The target was a bacterial Knr4/Smi1-like domain-containing protein.

Target sequence: MLSSKVIEFCQGKGWWHENVPKEYEEALKKLNIDLQSDFAQFYLHADDGPTFYSRHQEIYQICWVMENTVYLEDMTVAQLTLGLPEAYIPLDSFEGEGGFFYNRQTGEVVLVELGESIELFLNGESRPEWPDFNTFLEWYFELKEEKAI

Starting nanobody, numbered sequentially along the chain: EVQLVESGGGVVQPGGSLRLSCAASGFTFSDYSMHWVRQAPGKGPEWVSSIIRIRDVILYADSVKGRFTISRDNSKNTLYLQMNSLRPEDTALYYCARTQSLFFSGDLIRGGRYYSSQGTLVTVSS

Computed backbone of the complex, before any changes:
Amino acid sequence: MLSSKVIEFCQGKGWWHENVPKEYEEALKKLNIDLQSDFAQFYLHADDGPTFYSRHQEIYQICWVMENTVYLEDMTVAQLTLGLPEAYIPLDSFEGEGGFFYNRQTGEVVLVELGESIELFLNGESRPEWPDFNTFLEWYFELKEEKAI
Amino acid sequence: EVQLVESGGGVVQPGGSLRLSCAASGFTFSDYSMHWVRQAPGKGPEWVSSIIRIRDVILYADSVKGRFTISRDNSKNTLYLQMNSLRPEDTALYYCARTQSLFFSGDLIRGGRYYSSQGTLVTVSS
């Protein structure tokens, strides 16, 4: 279930839409994403154009990107150049030396950075920073309050 | 201003060969990933091949592996695509693109116009 903090944040920004485009559902089906997942609920309903922006970092609106760009080819590039398993799909364009990835099998989100960090990740010697997509979104949109200890 | 100008397209029979060129100007050519993308009539863009700015890693779509060879000449600011054993399904308008992002979709989102508006048409028919 998608985080209520995330839903309320998107509503406050005017990004939350009750009508889900059929093309967005089809995009997620092509990616083998469970339409009832928190990942799917975010991308079906939250829309601020091709990307979202927070923490000086853009992330994709993946459904839009699937329909309007070459996202499946981005997945191929990630697998071949970074050595990532097929379950990982990119959440951003990897502009610098790192990027965020979602694991479709476990629901985890990882930051993959070039150099020693990616080698440790691929060898199983590092852990995902976000165990699920809700945790990632709450971090990305800065919804975790310091007072919430 | 950034310019990418494609050339070398034409009409060939199946099994034929063509060599595409992409002349680049207005940027430091070696600092960017360079790509070939194609678009057949009535279809969305399809990635063909890349030279990635990270260590010049070369990648091909499965549909062209073993038949196409991408290369770049940094002294001439030119990207090439040697296309051999051409098939009717290779018919498309071919564009080159540059990206600093690892993934092409990022630059498509931001620029939308880094592809040459002209492209070069490849028609494979018997």

All structures were predicted, and the effect of each mutation was judged from the computed interface rather than measured.

The first design, L102F in the binder's CDR3, looked like a worse binder in the prediction than the starting sequence. Neither could be placed on the target with confidence, so there were no reliable contacts to explain the difference. The starting nanobody remained the parent sequence.

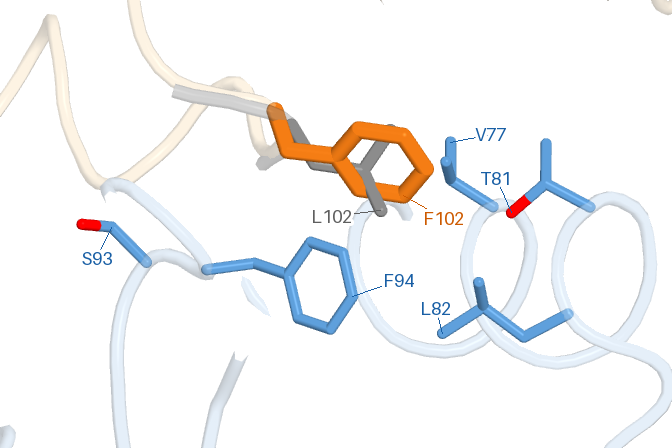
L102F beside target Val77, Thr81, Leu82, Ser93 and Phe94, with the old side chain in gray, the new one in orange and target residues in blue. The close-ups each come from a single predicted structure, whose polar contacts are dashed; the description keeps to bonds found in a majority of the models.

Next came D107L, further along CDR3, which raised the predicted affinity relative to the parent sequence. The nanobody now settled into a defined position, although Leu107 itself made no consistent contact with the target. The benefit was presumably indirect: removing the aspartate may have changed the loop's preferred shape, or eased its approach to a surface bearing acidic residues. D107L was carried forward.

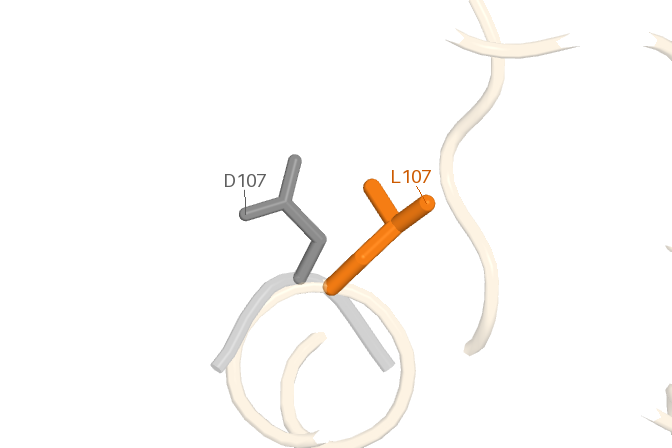
D107L, with no target residue near enough to be drawn.

The F103L design was built from this new parent sequence and was predicted to be the weaker binder. Binder Phe103 had lain against Asp74, Val77 and Ala78 on a target helix, as well as target Pro90, Ser93, Phe94 and Phe101. Leucine kept the main-chain hydrogen bond to Ser93 and much of the packing, but no longer reached the two target phenylalanines. Binder Trp47 and Leu59 also lost their respective contacts with target Val70 and Thr76. The pocket seemed to need the full ring to engage its aromatic lining, and Phe103 stayed.

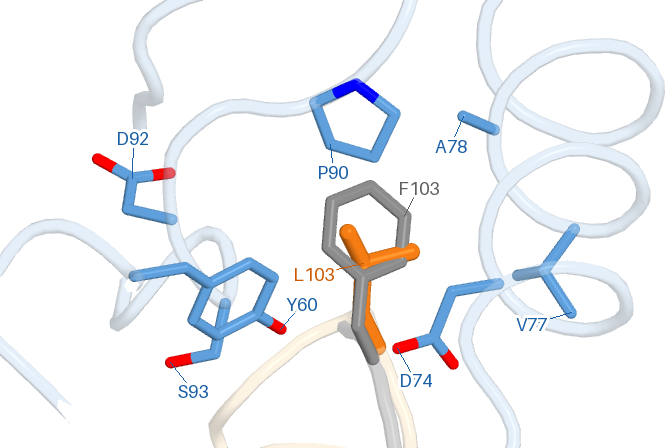
F103L among target Tyr60, Asp74, Val77, Ala78, Pro90, Asp92 and Ser93.

Introducing L102H into the binder greatly weakened predicted binding. In the parent sequence, Leu102 rested against target Val77, Leu82 and Phe94, while its backbone hydrogen-bonded to those of target Ser93 and Phe94. With histidine there was no longer a dependable binding mode, probably because a polar ring was a poor match for so hydrophobic a site.

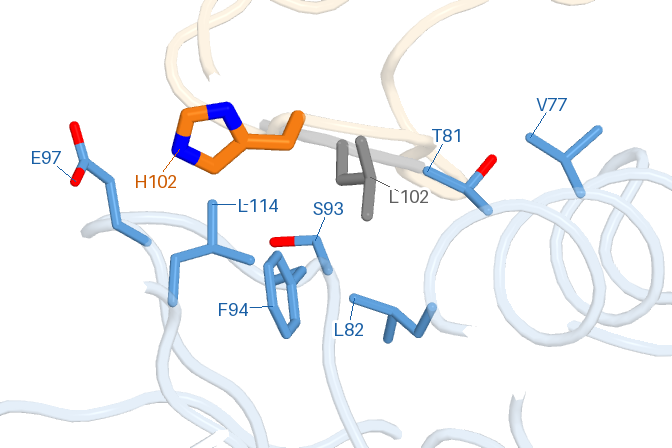
L102H with target Val77, Thr81, Leu82, Ser93, Phe94, Glu97 and Leu114.

The I109A design, also in CDR3, looked like a better binder than the parent sequence when modelled. Isoleucine had pressed against target Pro50, Thr51, Tyr60 and Val65, whereas alanine only grazed Pro50, Thr51, Trp64 and Val65. Meanwhile, the backbone of binder Gly106 gained a hydrogen bond to target Tyr60 and binder Arg110 met target Glu58, although binder Leu108 left target Val70. Trimming the bulky side chain may have let the loop sit more comfortably, even at the cost of some direct packing. I109A was kept.

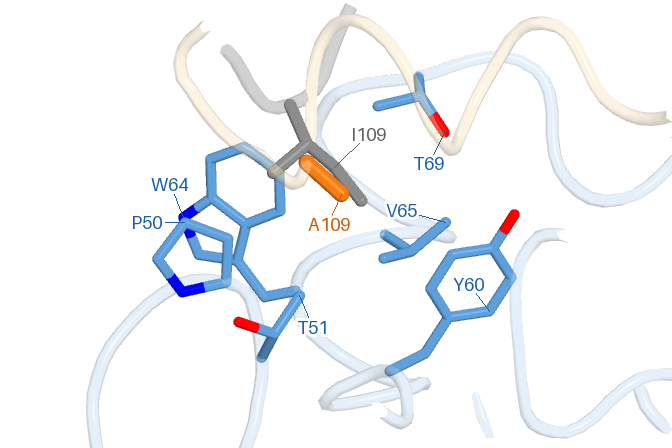
I109A near target Pro50, Thr51, Tyr60, Trp64, Val65 and Thr69.

With R55K, in the binder's CDR2, the computed affinity rose above that of the parent sequence. Lysine lay against target Thr81 just as arginine had, and preserved the positive charge. Elsewhere, binder Arg110 lost its contact with target Glu58, so the contacts did not account for the gain. R55K joined the parent sequence.

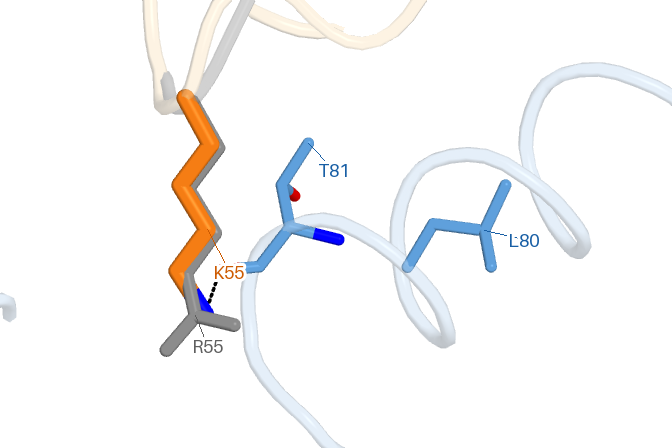
R55K next to target Leu80 and Thr81.

The L102S design, made on that background, was by far the weaker binder in the prediction. Leucine had filled the space between target Val77, Leu82 and Phe94, and with serine the nanobody could no longer be placed reliably. A small hydroxyl side chain probably left that hydrophobic patch uncovered, and may have unsettled the backbone pairing with target Ser93 and Phe94.

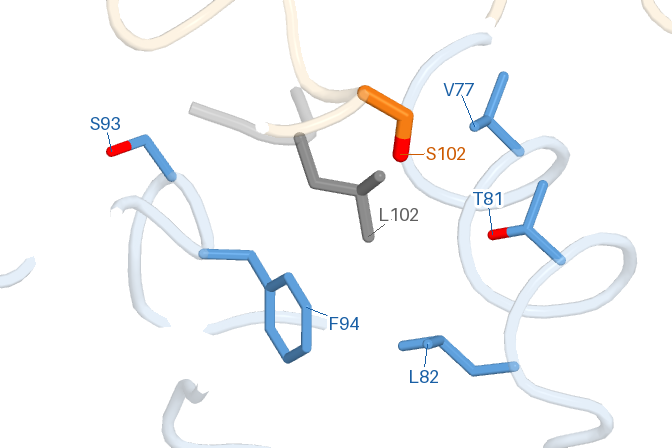
L102S beside target Val77, Thr81, Leu82, Ser93 and Phe94.

The CDR3 mutation S105K sharply weakened modelled binding. Binder Ser105 had hydrogen-bonded to target Thr69 and Asp74 and to the backbone of Val70 and Tyr71, with its own backbone also bonding to Asp74. Lysine exchanged this network for a salt bridge to target Glu73. The interface shifted too: binder Arg53, Ser101 and Ala109 found new contacts, but binder Trp47, Ile52 and Lys55 came away from target Glu73, Val77 and Thr81, respectively. A charge pair at the end of a long side chain apparently could not replace a small, closely fitted hydroxyl, and serine was retained.

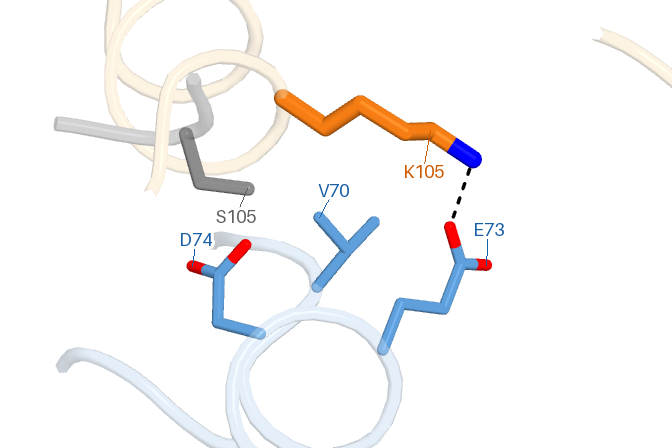
S105K with target Val70, Glu73 and Asp74, the earlier binder superimposed on the new pose.

The S101R design, near the start of CDR3, looked like a better binder than the parent sequence in the prediction. Arginine lay against Ser93 and Glu95 in a target loop, as serine had. Its positive charge may have suited the acidic Glu95, but no salt bridge appeared to support that explanation. S101R was carried forward.

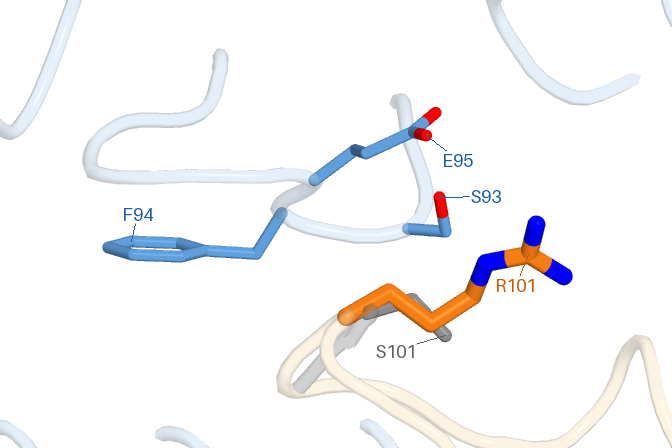
S101R alongside target Ser93, Phe94 and Glu95.

With R53S in CDR2, the predicted affinity fell far below that of the parent sequence. Binder Arg53 had donated a hydrogen bond to the backbone of target Gly96, whereas serine found no lasting partner. New hydrogen bonds from binder Arg101 to target Ser93 and from binder Gly106 to target Tyr60 did not compensate, and binder Phe104 lost touch with target Glu73. Serine was probably too short to tether the target loop.

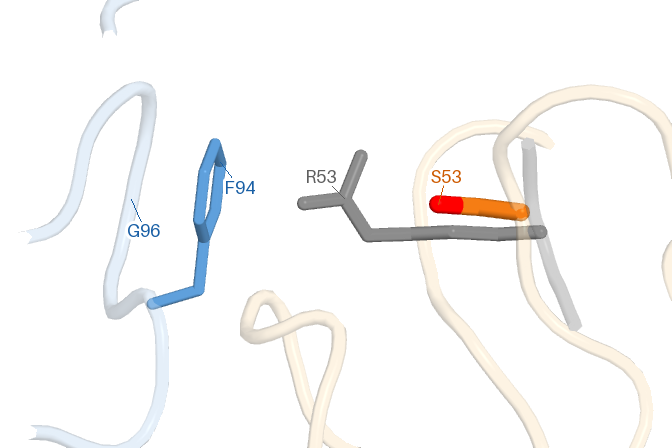
R53S near target Phe94 and Gly96.

The F103I design, built from the same parent sequence, was computed to be a much weaker binder. The phenylalanine had been seated between the target helix and target Pro90, Phe94 and Phe101, but isoleucine gave no trustworthy arrangement of the complex. Together with the leucine result, this suggested that hydrophobicity alone was not enough and that the ring's size and flat shape mattered.

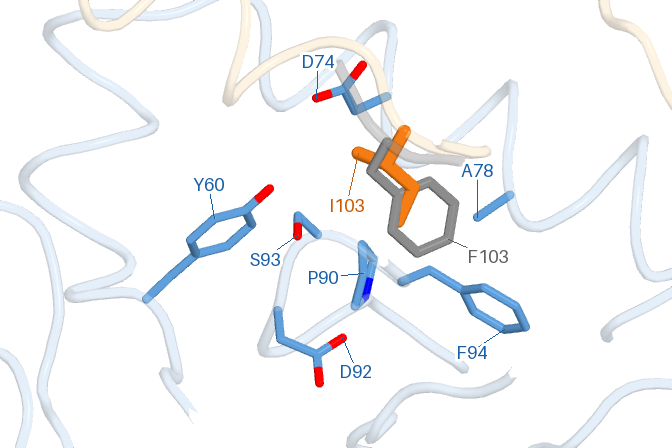
F103I among target Tyr60, Asp74, Ala78, Pro90, Asp92, Ser93 and Phe94.

Introducing L59I, just beyond the binder's CDR2 loop, weakened predicted binding. Leucine had touched both Thr76 and Val77 on the target helix, while isoleucine reached only Val77. Binder Arg101 gained a hydrogen bond to target Ser93, but binder Lys55 and Leu102 lost their respective contacts with target Thr81 and Val77, and binder Asp62 approached the similarly charged target Glu73. Moving the branch closer to the backbone seemed to disturb the fit along the helix.

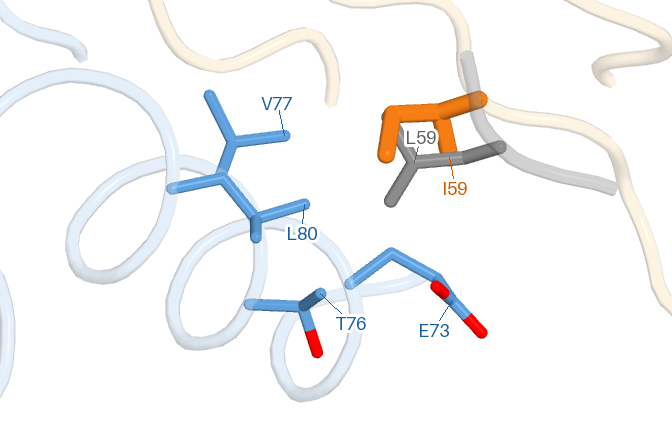
L59I facing target Glu73, Thr76, Val77 and Leu80.

The K55L design looked like a worse binder than the parent sequence when modelled. Lysine had rested on target Thr81, whereas leucine only brushed it and the neighbouring Leu80. A long, flexible, charged side chain may have suited this spot better than a shorter hydrophobic one, and Lys55 stayed.

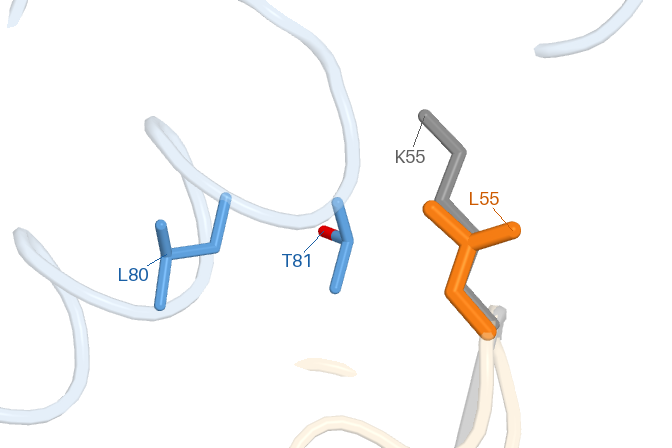
K55L next to target Leu80 and Thr81.

Next was I54N in CDR2, which greatly lowered the computed affinity relative to the parent sequence. Binder Ile54 had bridged Thr81 on the target helix and Leu114 in a target loop. With asparagine the nanobody's placement became uncertain, probably because an amide could not supply the same nonpolar packing.

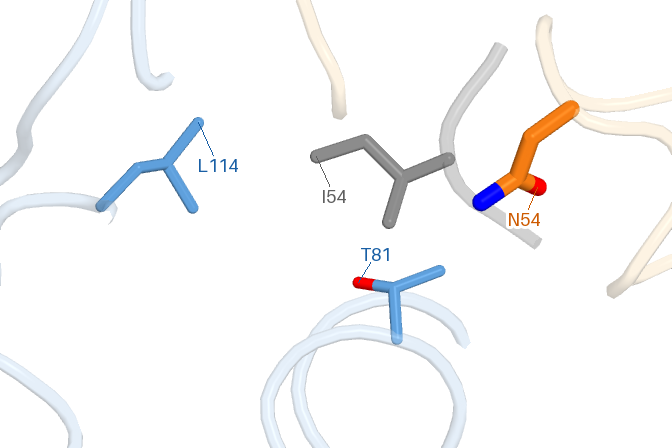
I54N with target Thr81 and Leu114, the variant superimposed on the earlier design's pose.

The I54Y design was made from the same parent sequence and was predicted to be much the weaker binder. Tyrosine still met target Thr81 and Leu114, and binder Gln100 and Arg101 gained hydrogen bonds to target Gly96 and Ser93, respectively. However, binder Leu102 came off target Val77. The larger ring may have displaced the nearby packing, though the contacts explained the size of the loss poorly.

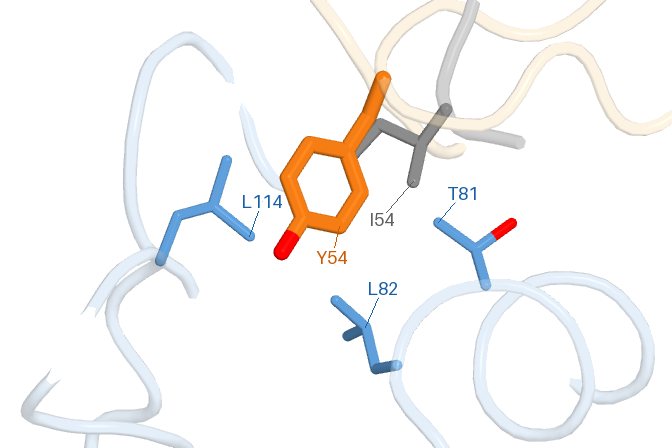
I54Y beside target Thr81, Leu82 and Leu114.

Putting L102I into the binder weakened predicted binding by a wide margin. Isoleucine preserved the backbone bonds to target Ser93 and Phe94 and still lay against Phe94, but gave up leucine's contacts with target Val77, Thr81 and Leu82. Added polar interactions, including a salt bridge from binder Arg101 to target Glu58, did not make up the difference. Since the two side chains are isomers, the site appeared to select for shape as well as hydrophobicity.

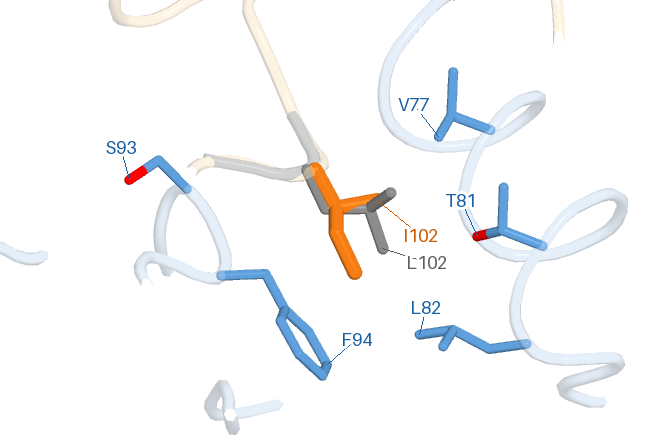
L102I among target Val77, Thr81, Leu82, Ser93 and Phe94.

The R53A design looked like a far worse binder than the parent sequence in the prediction. Alanine could not make arginine's hydrogen bond to target Gly96 and had no persistent contact of its own, and binder Leu102 lost its backbone bond to target Ser93. As with serine, the result suggested that arginine's reach helped hold the target loop against the binder.

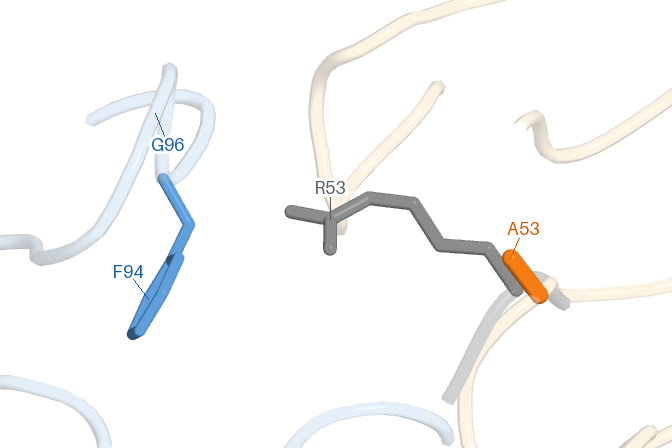
R53A near target Phe94 and Gly96.

With I54W, the modelled affinity dropped far below that of the parent sequence. Tryptophan kept the contacts with target Thr81 and Leu114 and added a hydrogen bond to the Thr81 backbone, while binder Arg101 bonded to target Ser93. Yet binder Leu102 again parted from target Val77, as it had with tyrosine, hinting that a bulky ring here wedged the surfaces apart.

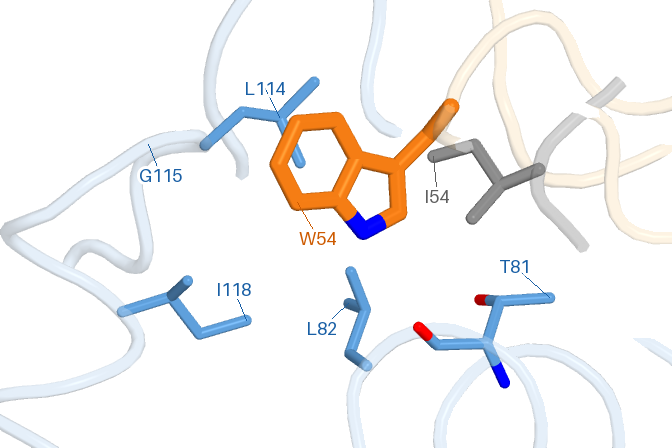
I54W with target Thr81, Leu82, Leu114, Gly115 and Ile118.

The best design overall carried D107L, I109A, R55K and S101R. It was predicted to bind far better than the starting nanobody, with a confidently modelled interface.

Final sequence: EVQLVESGGGVVQPGGSLRLSCAASGFTFSDYSMHWVRQAPGKGPEWVSSIIRIKDVILYADSVKGRFTISRDNSKNTLYLQMNSLRPEDTALYYCARTQRLFFSGLLARGGRYYSSQGTLVTVSS

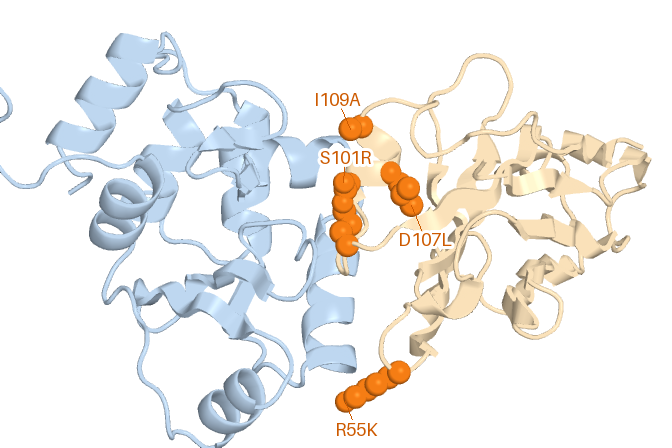
The final complex, with the target in pale blue, the binder in pale orange and the side chains that differ from the start as orange spheres.

The predictions favored a binder whose CDR3 fitted between the target helix spanning Glu73 to Leu82 and the target loop around Ser93 and Phe94. That called for leucine at binder position 102 and phenylalanine at 103, both pairing their backbones with the loop, and a small serine at 105 hydrogen-bonding to target Asp74. Binder Trp47, Ile52, Val57, Leu59 and Phe104 covered the helical surface. In CDR2, the preferred residues were arginine at 53 to reach target Gly96, a compact hydrophobic isoleucine at 54, and lysine at 55. Around this core, the binder did better with arginine at 101, leucine rather than aspartate at 107, and a small alanine at 109. The predictions disfavored polar or aromatic replacements at 102 and 54, loss of the ring at 103, short side chains at 53, leucine at 55 and lysine at 105, and even the conservative exchange of leucine for isoleucine was costly at 59 and 102.